Substitutions in a minibinder against a 4VR domain-containing protein

The target was a bacterial 4-vinyl reductase (4VR) domain-containing protein, or possibly one domain of it.

Target sequence: MNLTNSISQEILNELYSILEKIIGAGSINFLKRKIKEKGTTDIPQIIFEVSGELGNLFGQKGAFATLREVGRQVAKDLMEKHPREEWEKIFEKSLNVMGFAKGVKREGNRACICSCIFYHNFLKERNLKPTEHPVCWIGWGFIEGFMSAFTGALGVHFAGRDFKNNQCWFEIIKEI

Starting binder sequence: MTFEELIELMEKLKREGYSDDEARRLFSEMRRKSKDKTEKAMIRIVLEMNPGDEDFNRFVNGPQ

This is the structural model for those sequences.
Amino acid sequence: MNLTNSISQEILNELYSILEKIIGAGSINFLKRKIKEKGTTDIPQIIFEVSGELGNLFGQKGAFATLREVGRQVAKDLMEKHPREEWEKIFEKSLNVMGFAKGVKREGNRACICSCIFYHNFLKERNLKPTEHPVCWIGWGFIEGFMSAFTGALGVHFAGRDFKNNQCWFEIIKEI
Amino acid sequence: MTFEELIELMEKLKREGYSDDEARRLFSEMRRKSKDKTEKAMIRIVLEMNPGDEDFNRFVNGPQ
Repeated sequence: MNLTNSISQEILNELYSILEKIIGAGSINFLKRKIKEKGTTDIPQIIFEVSGELGNLFGQKGAFATLREVGRQVAKDLMEKHPREEWEKIFEKSLNVMGFAKGVKREGNRACICSCIFYHNFLKERNLKPTEHPVCWIGWGFIEGFMSAFTGALGVHFAGRDFKNNQCWFEIIKEI
Repeated sequence: MTFEELIELMEKLKREGYSDDEARRLFSEMRRKSKDKTEKAMIRIVLEMNPGDEDFNRFVNGPQ
């Protein structure tokens, strides 16, 4: 099993495991059934659908906060299961597998994720703004989890989007 | 505590007249004292759902 297939399965397992602990077995089984009815096996599509259904269950702010924490916890669990020297590789590969970035770069106190598929391949085609679907927040929390480990940061804050270049920028917060 | 119980507690505090700051301080202390990783996560979610969430506003408004 190559790293891509192993990471994909790990991410999905962690996603469902964390959600079950937070929202309960009944709710997660409902979500899994709705996703299964759509025949979806592609990881970015599953993440998009799960996040959308959480929006239906909790409203936008509830889904946003929940998905951000889920992202943090998936990052933490991946780091706990892998040697420290693999964390940078796992971070970039996981972002790619989930659809949030092909790469990450840092410029001073900012990090940029590039080539996210969710705006162009999911939201735009459905006439949705990024603010009308909670999917981006799981990516935000995931980035937060790894940046905290890499830099000692307290978190990251969203700093903006550049739609022309397909970039999202995050400010690395090192102090309260 | 369960996620539903935490949500109801925040709503109860608001009904009883606690300010946002008072409720935030209580939940932050509960999070600090909790020994359960899942409970800490759920408390953080409830804190981030509630008013004054500048991270949500930054996300919605985009680049300045």

All structures and effects described here were computed, and none was confirmed by experiment.

Step 1 was R to Y at position 58, in the binder's fourth helix, where arginine only grazed the target's H157 and F158. The variant's predicted grip on the target neither tightened nor loosened. Tyrosine settled against the target's F158 and A159, but extra packing on this strand apparently added little, and the starting design remained the running best.

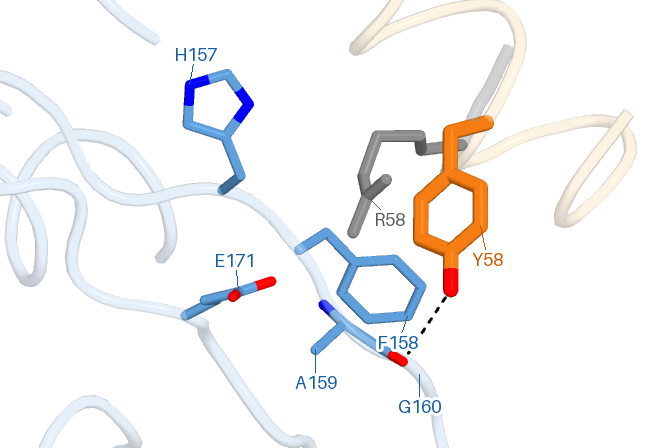
R to Y at position 58, with the old side chain in gray, the new one in orange, and target residues including H157, F158 and A159 in blue. The close-ups each come from a single predicted structure, whose polar contacts are dashed; only those that persist from model to model count as bonds in the text.

Step 2 was E to L at position 48, in the binder's third helix, where glutamate formed a salt bridge with the target's R72. The thing to know about this substitution was that it weakened the predicted interaction. The variant could not be placed reliably and was dropped. Leucine carries no charge, so losing the pairing with arginine was a plausible cause.

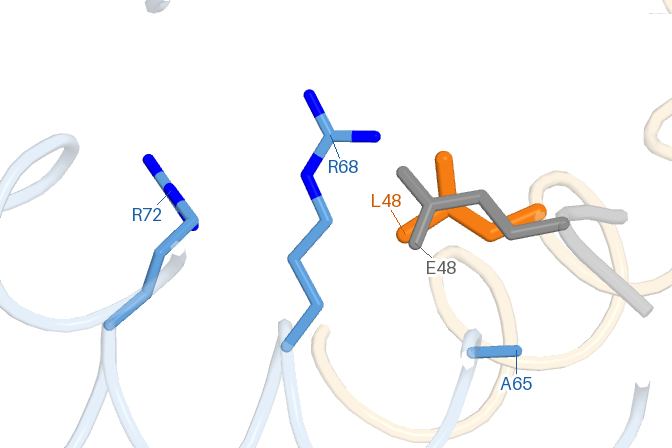
E to L at position 48, beside the target's A65, R68 and R72.

Step 3 was I to N at position 45, where the third helix rested its isoleucine against the target's I22, A65, T66 and E69. For this binder, the substitution was predicted to hinder binding severely, and it was discarded. No dependable arrangement emerged, but a polar amide was probably a poor replacement for a hydrocarbon tucked against the target's helices.

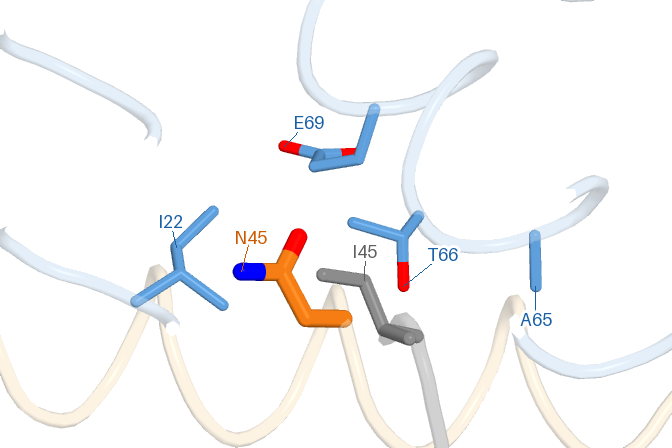
I to N at position 45, laid onto the earlier design's pose, with the target's I22, A65, T66 and E69.

Step 4 was R to D at position 44, also in the third helix, where arginine lay against the target's R72 despite their shared positive charge. This left a far weaker predicted binder, which was not kept. Its placement was uncertain. Although aspartate might seem a natural partner for R72, it is short, and the target's nearby E69 may have repelled it.

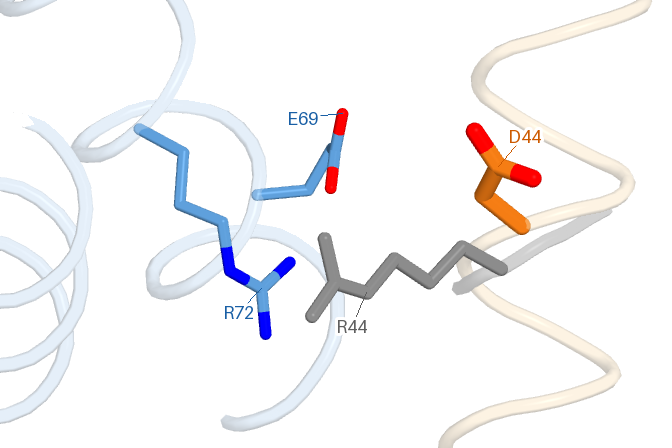
R to D at position 44, near the target's E69 and R72.

Step 5 was I to L at position 45, returning to the isoleucine that touched the target's I22, A65, T66 and E69. Introducing leucine sharply lowered predicted binding, so isoleucine stayed. The modelled complex was too uncertain to show new contacts. Because leucine is similarly hydrophobic and the same size but branches differently, shape seemed to matter here as well.

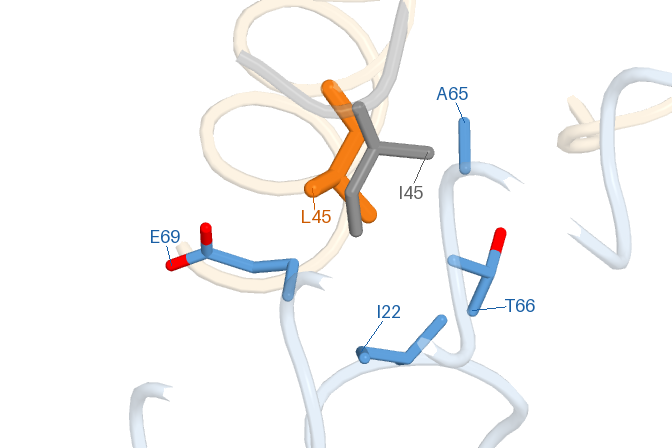
I to L at position 45, among the target's I22, A65, T66 and E69.

Step 6 was F to N at position 3, in the binder's first helix, where the ring leaned on the target's I22 and F58. There was reason to expect weaker binding from this variant, and it was set aside. Asparagine only brushed I22, and the binder's F59 lost contact with the target's P130 and T131. The small polar side chain probably could not cover the hydrophobic patch.

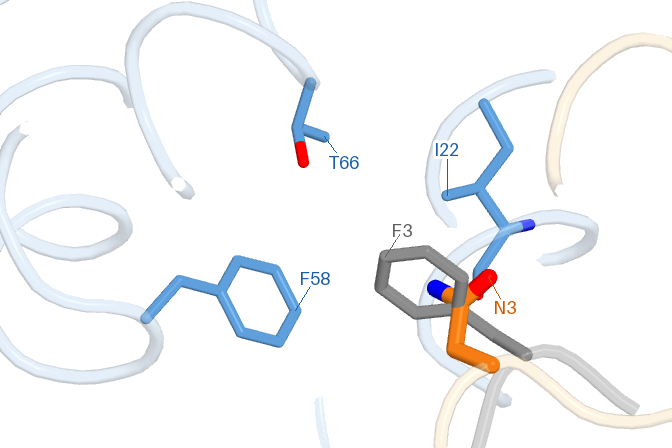
F to N at position 3, with the target's I22, F58 and T66.

Step 7 was M to N at position 49, where the third helix laid its methionine over the target's G62. The computed grip loosened greatly, and methionine was retained. The variant had no trustworthy placement. Glycine leaves room on a helix surface, which a long nonpolar side chain presumably filled better than a short polar one.

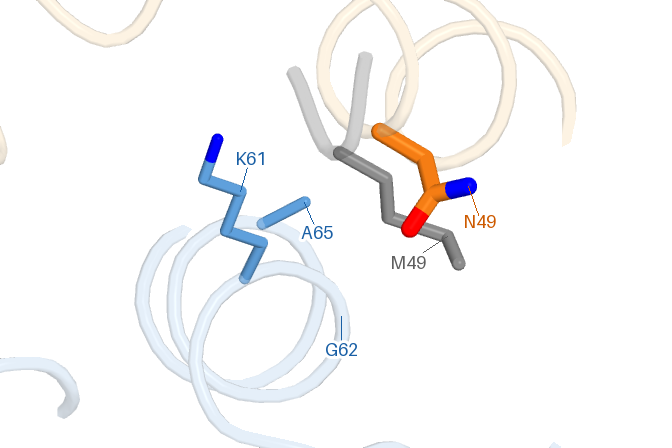
M to N at position 49, facing the target's K61, G62 and A65.

Step 8 was E to N at position 48, again replacing the binder's salt bridge partner for the target's R72. The main finding was a weaker predicted interaction, so the running best stood. New contacts could not be read reliably. With polar and nonpolar neutral replacements both falling short, glutamate's negative charge looked like the useful feature.

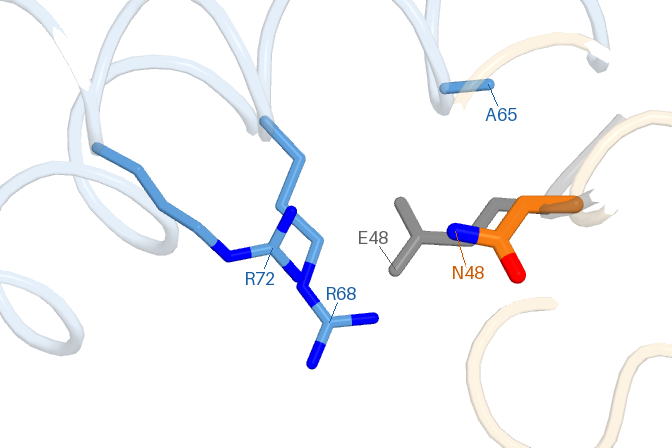
E to N at position 48, beside the target's A65, R68 and R72.

Step 9 was A to Y at position 41, in the third helix, where alanine sat against the target's E69. In this binder, tyrosine was predicted to hinder binding and was not adopted. Where the variant would sit was unclear, though a large ring may simply not have fitted a space occupied by a methyl group.

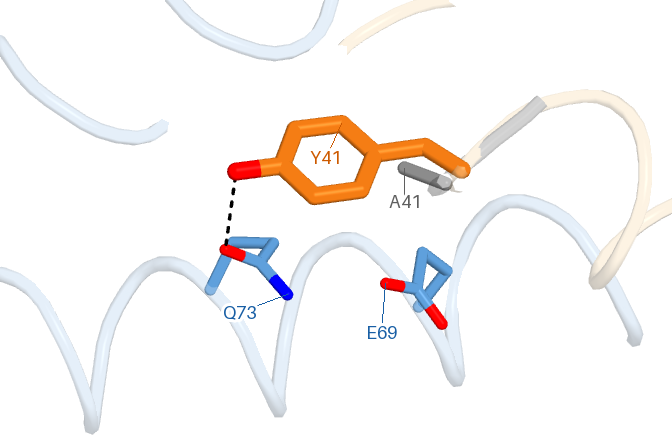
A to Y at position 41, near the target's E69 and Q73.

Step 10 was I to R at position 45, within the site formed by the target's I22, A65, T66 and E69. The substitution left the design a much weaker binder in the prediction, and it was dropped. No convincing complex resulted. Any attraction to E69 apparently failed to repay putting a long, charged side chain into a site that suited isoleucine's compact shape.

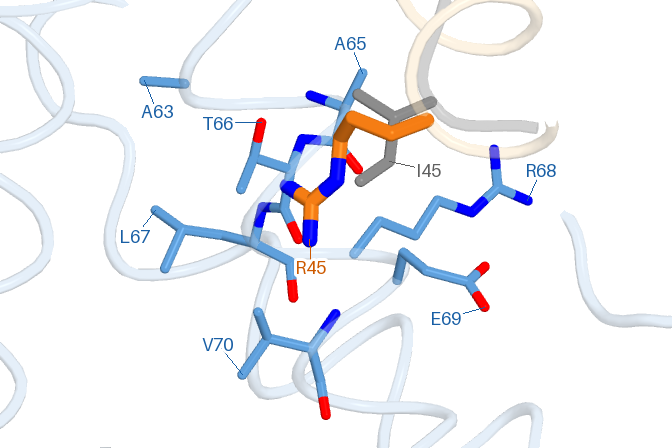
I to R at position 45, laid onto the earlier design's pose, with target residues including A65, T66, R68 and E69.

Step 11 was K to D at position 37, in the third helix, where lysine touched the target's K76 and formed a salt bridge with its D77. Introducing aspartate left predicted binding essentially intact. The new side chain lost the bridge and hardly reached K76, suggesting that this pairing contributed little overall. With nothing gained, the running best kept lysine.

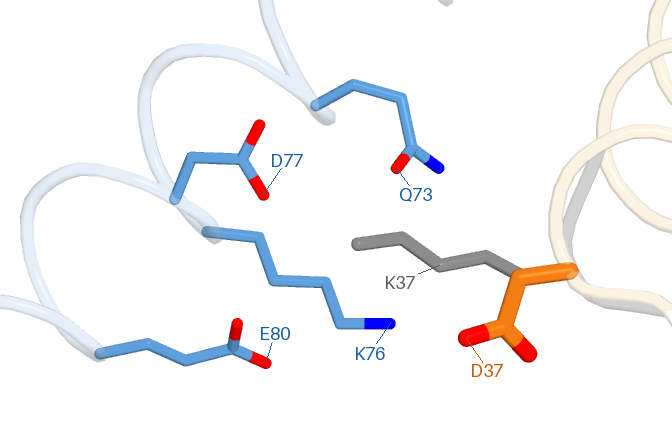
K to D at position 37, with the target's Q73, K76, D77 and E80.

Step 12 was A to K at position 41, the binder's alanine next to the target's E69. The prediction gave reason to expect far weaker binding, and alanine stayed. The variant could not be positioned with confidence. Lysine might have paired with E69, but taken with the tyrosine result, the loss suggested that there was little room here.

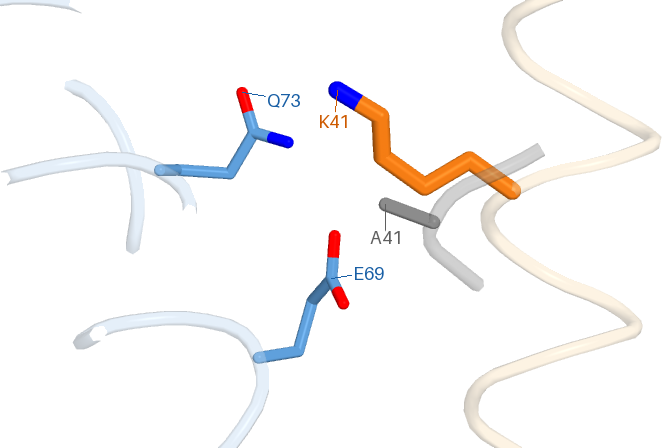
A to K at position 41, near the target's E69 and Q73.

Step 13 was R to S at position 44, replacing the arginine alongside the target's R72. The modelled grip loosened, though less than with aspartate, and the variant was discarded. Serine made only marginal contact with the target's E69, while the binder's F59 came away from the target's P130. Arginine's reach and packing seemed to outweigh the cost of neighboring positive charges.

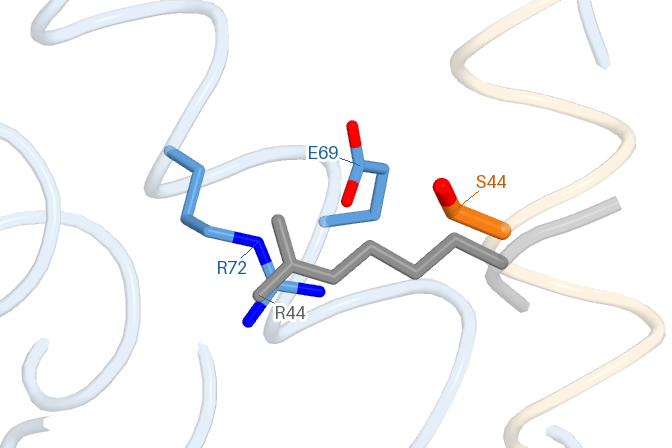
R to S at position 44, near the target's E69 and R72.

Step 14 was F to Y at position 59, in the fourth helix. Phenylalanine nestled among the target's P130, T131, C136, W137, W140, F158 and R161, with a backbone hydrogen bond to R161. The point to note was that the substitution strengthened the predicted interaction, making this variant the running best. Tyrosine gave up the C136 and R161 contacts, kept the others and hydrogen bonded to the backbone of P130, while the binder's M49 gained contact with the target's K61. The hydroxyl probably supplied a polar anchor while the ring preserved most of the packing.

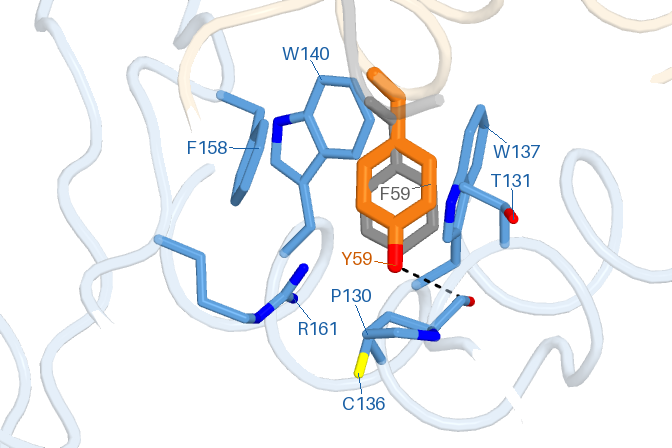
F to Y at position 59, among target residues including P130, T131, W137, W140 and F158.

Step 15 was N to P at position 61, made in the fourth helix of the design carrying Y59. Asparagine had no lasting contact with the target. For this binder, proline was predicted to hinder binding, and it was not carried forward. It met the target's F158, and the binder's Y59 reached the target's R68. However, the binder's D55 lost its packing and salt bridge with R68, and its M49 left the target's K61. Proline lacks a backbone amide hydrogen and may have distorted the helix.

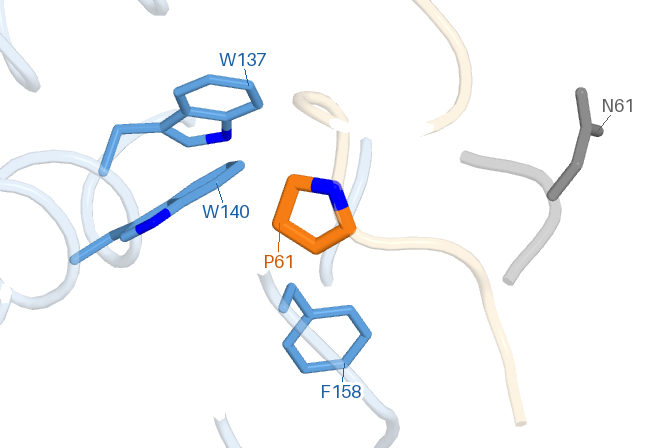
N to P at position 61, with the old binder laid onto the new pose beside the target's W137, W140 and F158.

Step 16 was P to M at position 51, also made in the Y59 design. This proline, in the loop between the third and fourth helices, scarcely touched the target's K61. The substitution left a far stronger predicted binder, which became the running best. Methionine lay against the target's F64 and made a backbone hydrogen bond to K61. The binder's R44 gained a salt bridge with the target's E69 while approaching its positively charged R68, and the binder's E48 met the target's A65. A freer loop bearing a long nonpolar side chain may have let the binder reseat itself. The binder's M49 and D55 lost the same contacts as in step 15, so those losses alone did not explain either outcome.

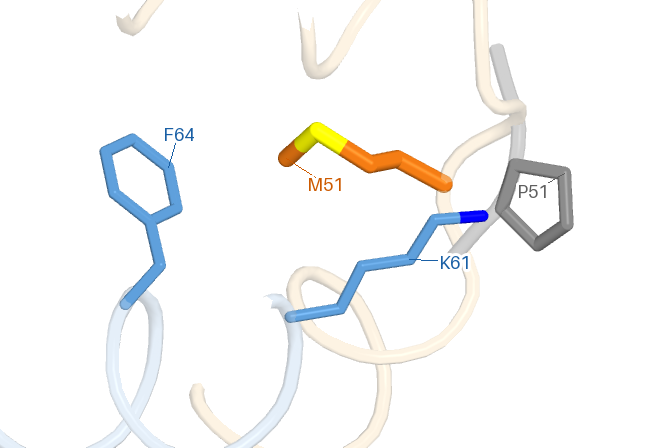
P to M at position 51, with the target's K61 and F64.

The overall best design combined F to Y at position 59 with P to M at position 51. It was predicted to bind far better than the starting design, and its interface was modelled with confidence.

Final binder sequence: MTFEELIELMEKLKREGYSDDEARRLFSEMRRKSKDKTEKAMIRIVLEMNMGDEDFNRYVNGPQ

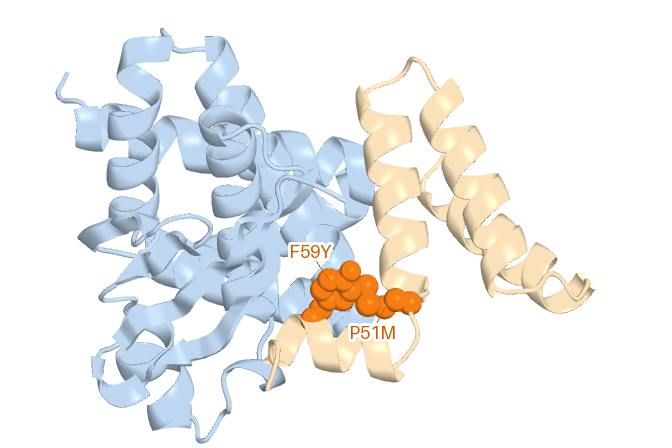
The whole final complex, with the target in pale blue, the binder in pale orange, and the substituted side chains M51 and Y59 as orange spheres.

Overall, the predictions favored a binder whose third helix fitted closely against the target's helices, with a small residue at position 41, isoleucine in particular at 45 and a long nonpolar side chain at 49. They also favored an acidic residue at 48 and a long arginine at 44. In the final complex, E48 paired with the target's R68 and R72, and R44 with the target's E69 and E144. A hydrophobic ring at binder position 3 covered the target's I22 and F58.

The predicted gains came from methionine at binder position 51 and tyrosine at 59. In the final complex, Y59 had shifted to the target's F64 and H157, so its hydrogen bond to P130 did not appear essential, and the binder's F56 and V60 both lay against the target's F64 and W137. That region seemed to prefer aromatic and nonpolar partners. The substitutions tried at binder positions 37 and 58 made little difference. The predictions argued against bulk at 41, short side chains at 44, even a conservative replacement at 45, loss of charge at 48, small polar residues at 3 or 49, and proline at 61.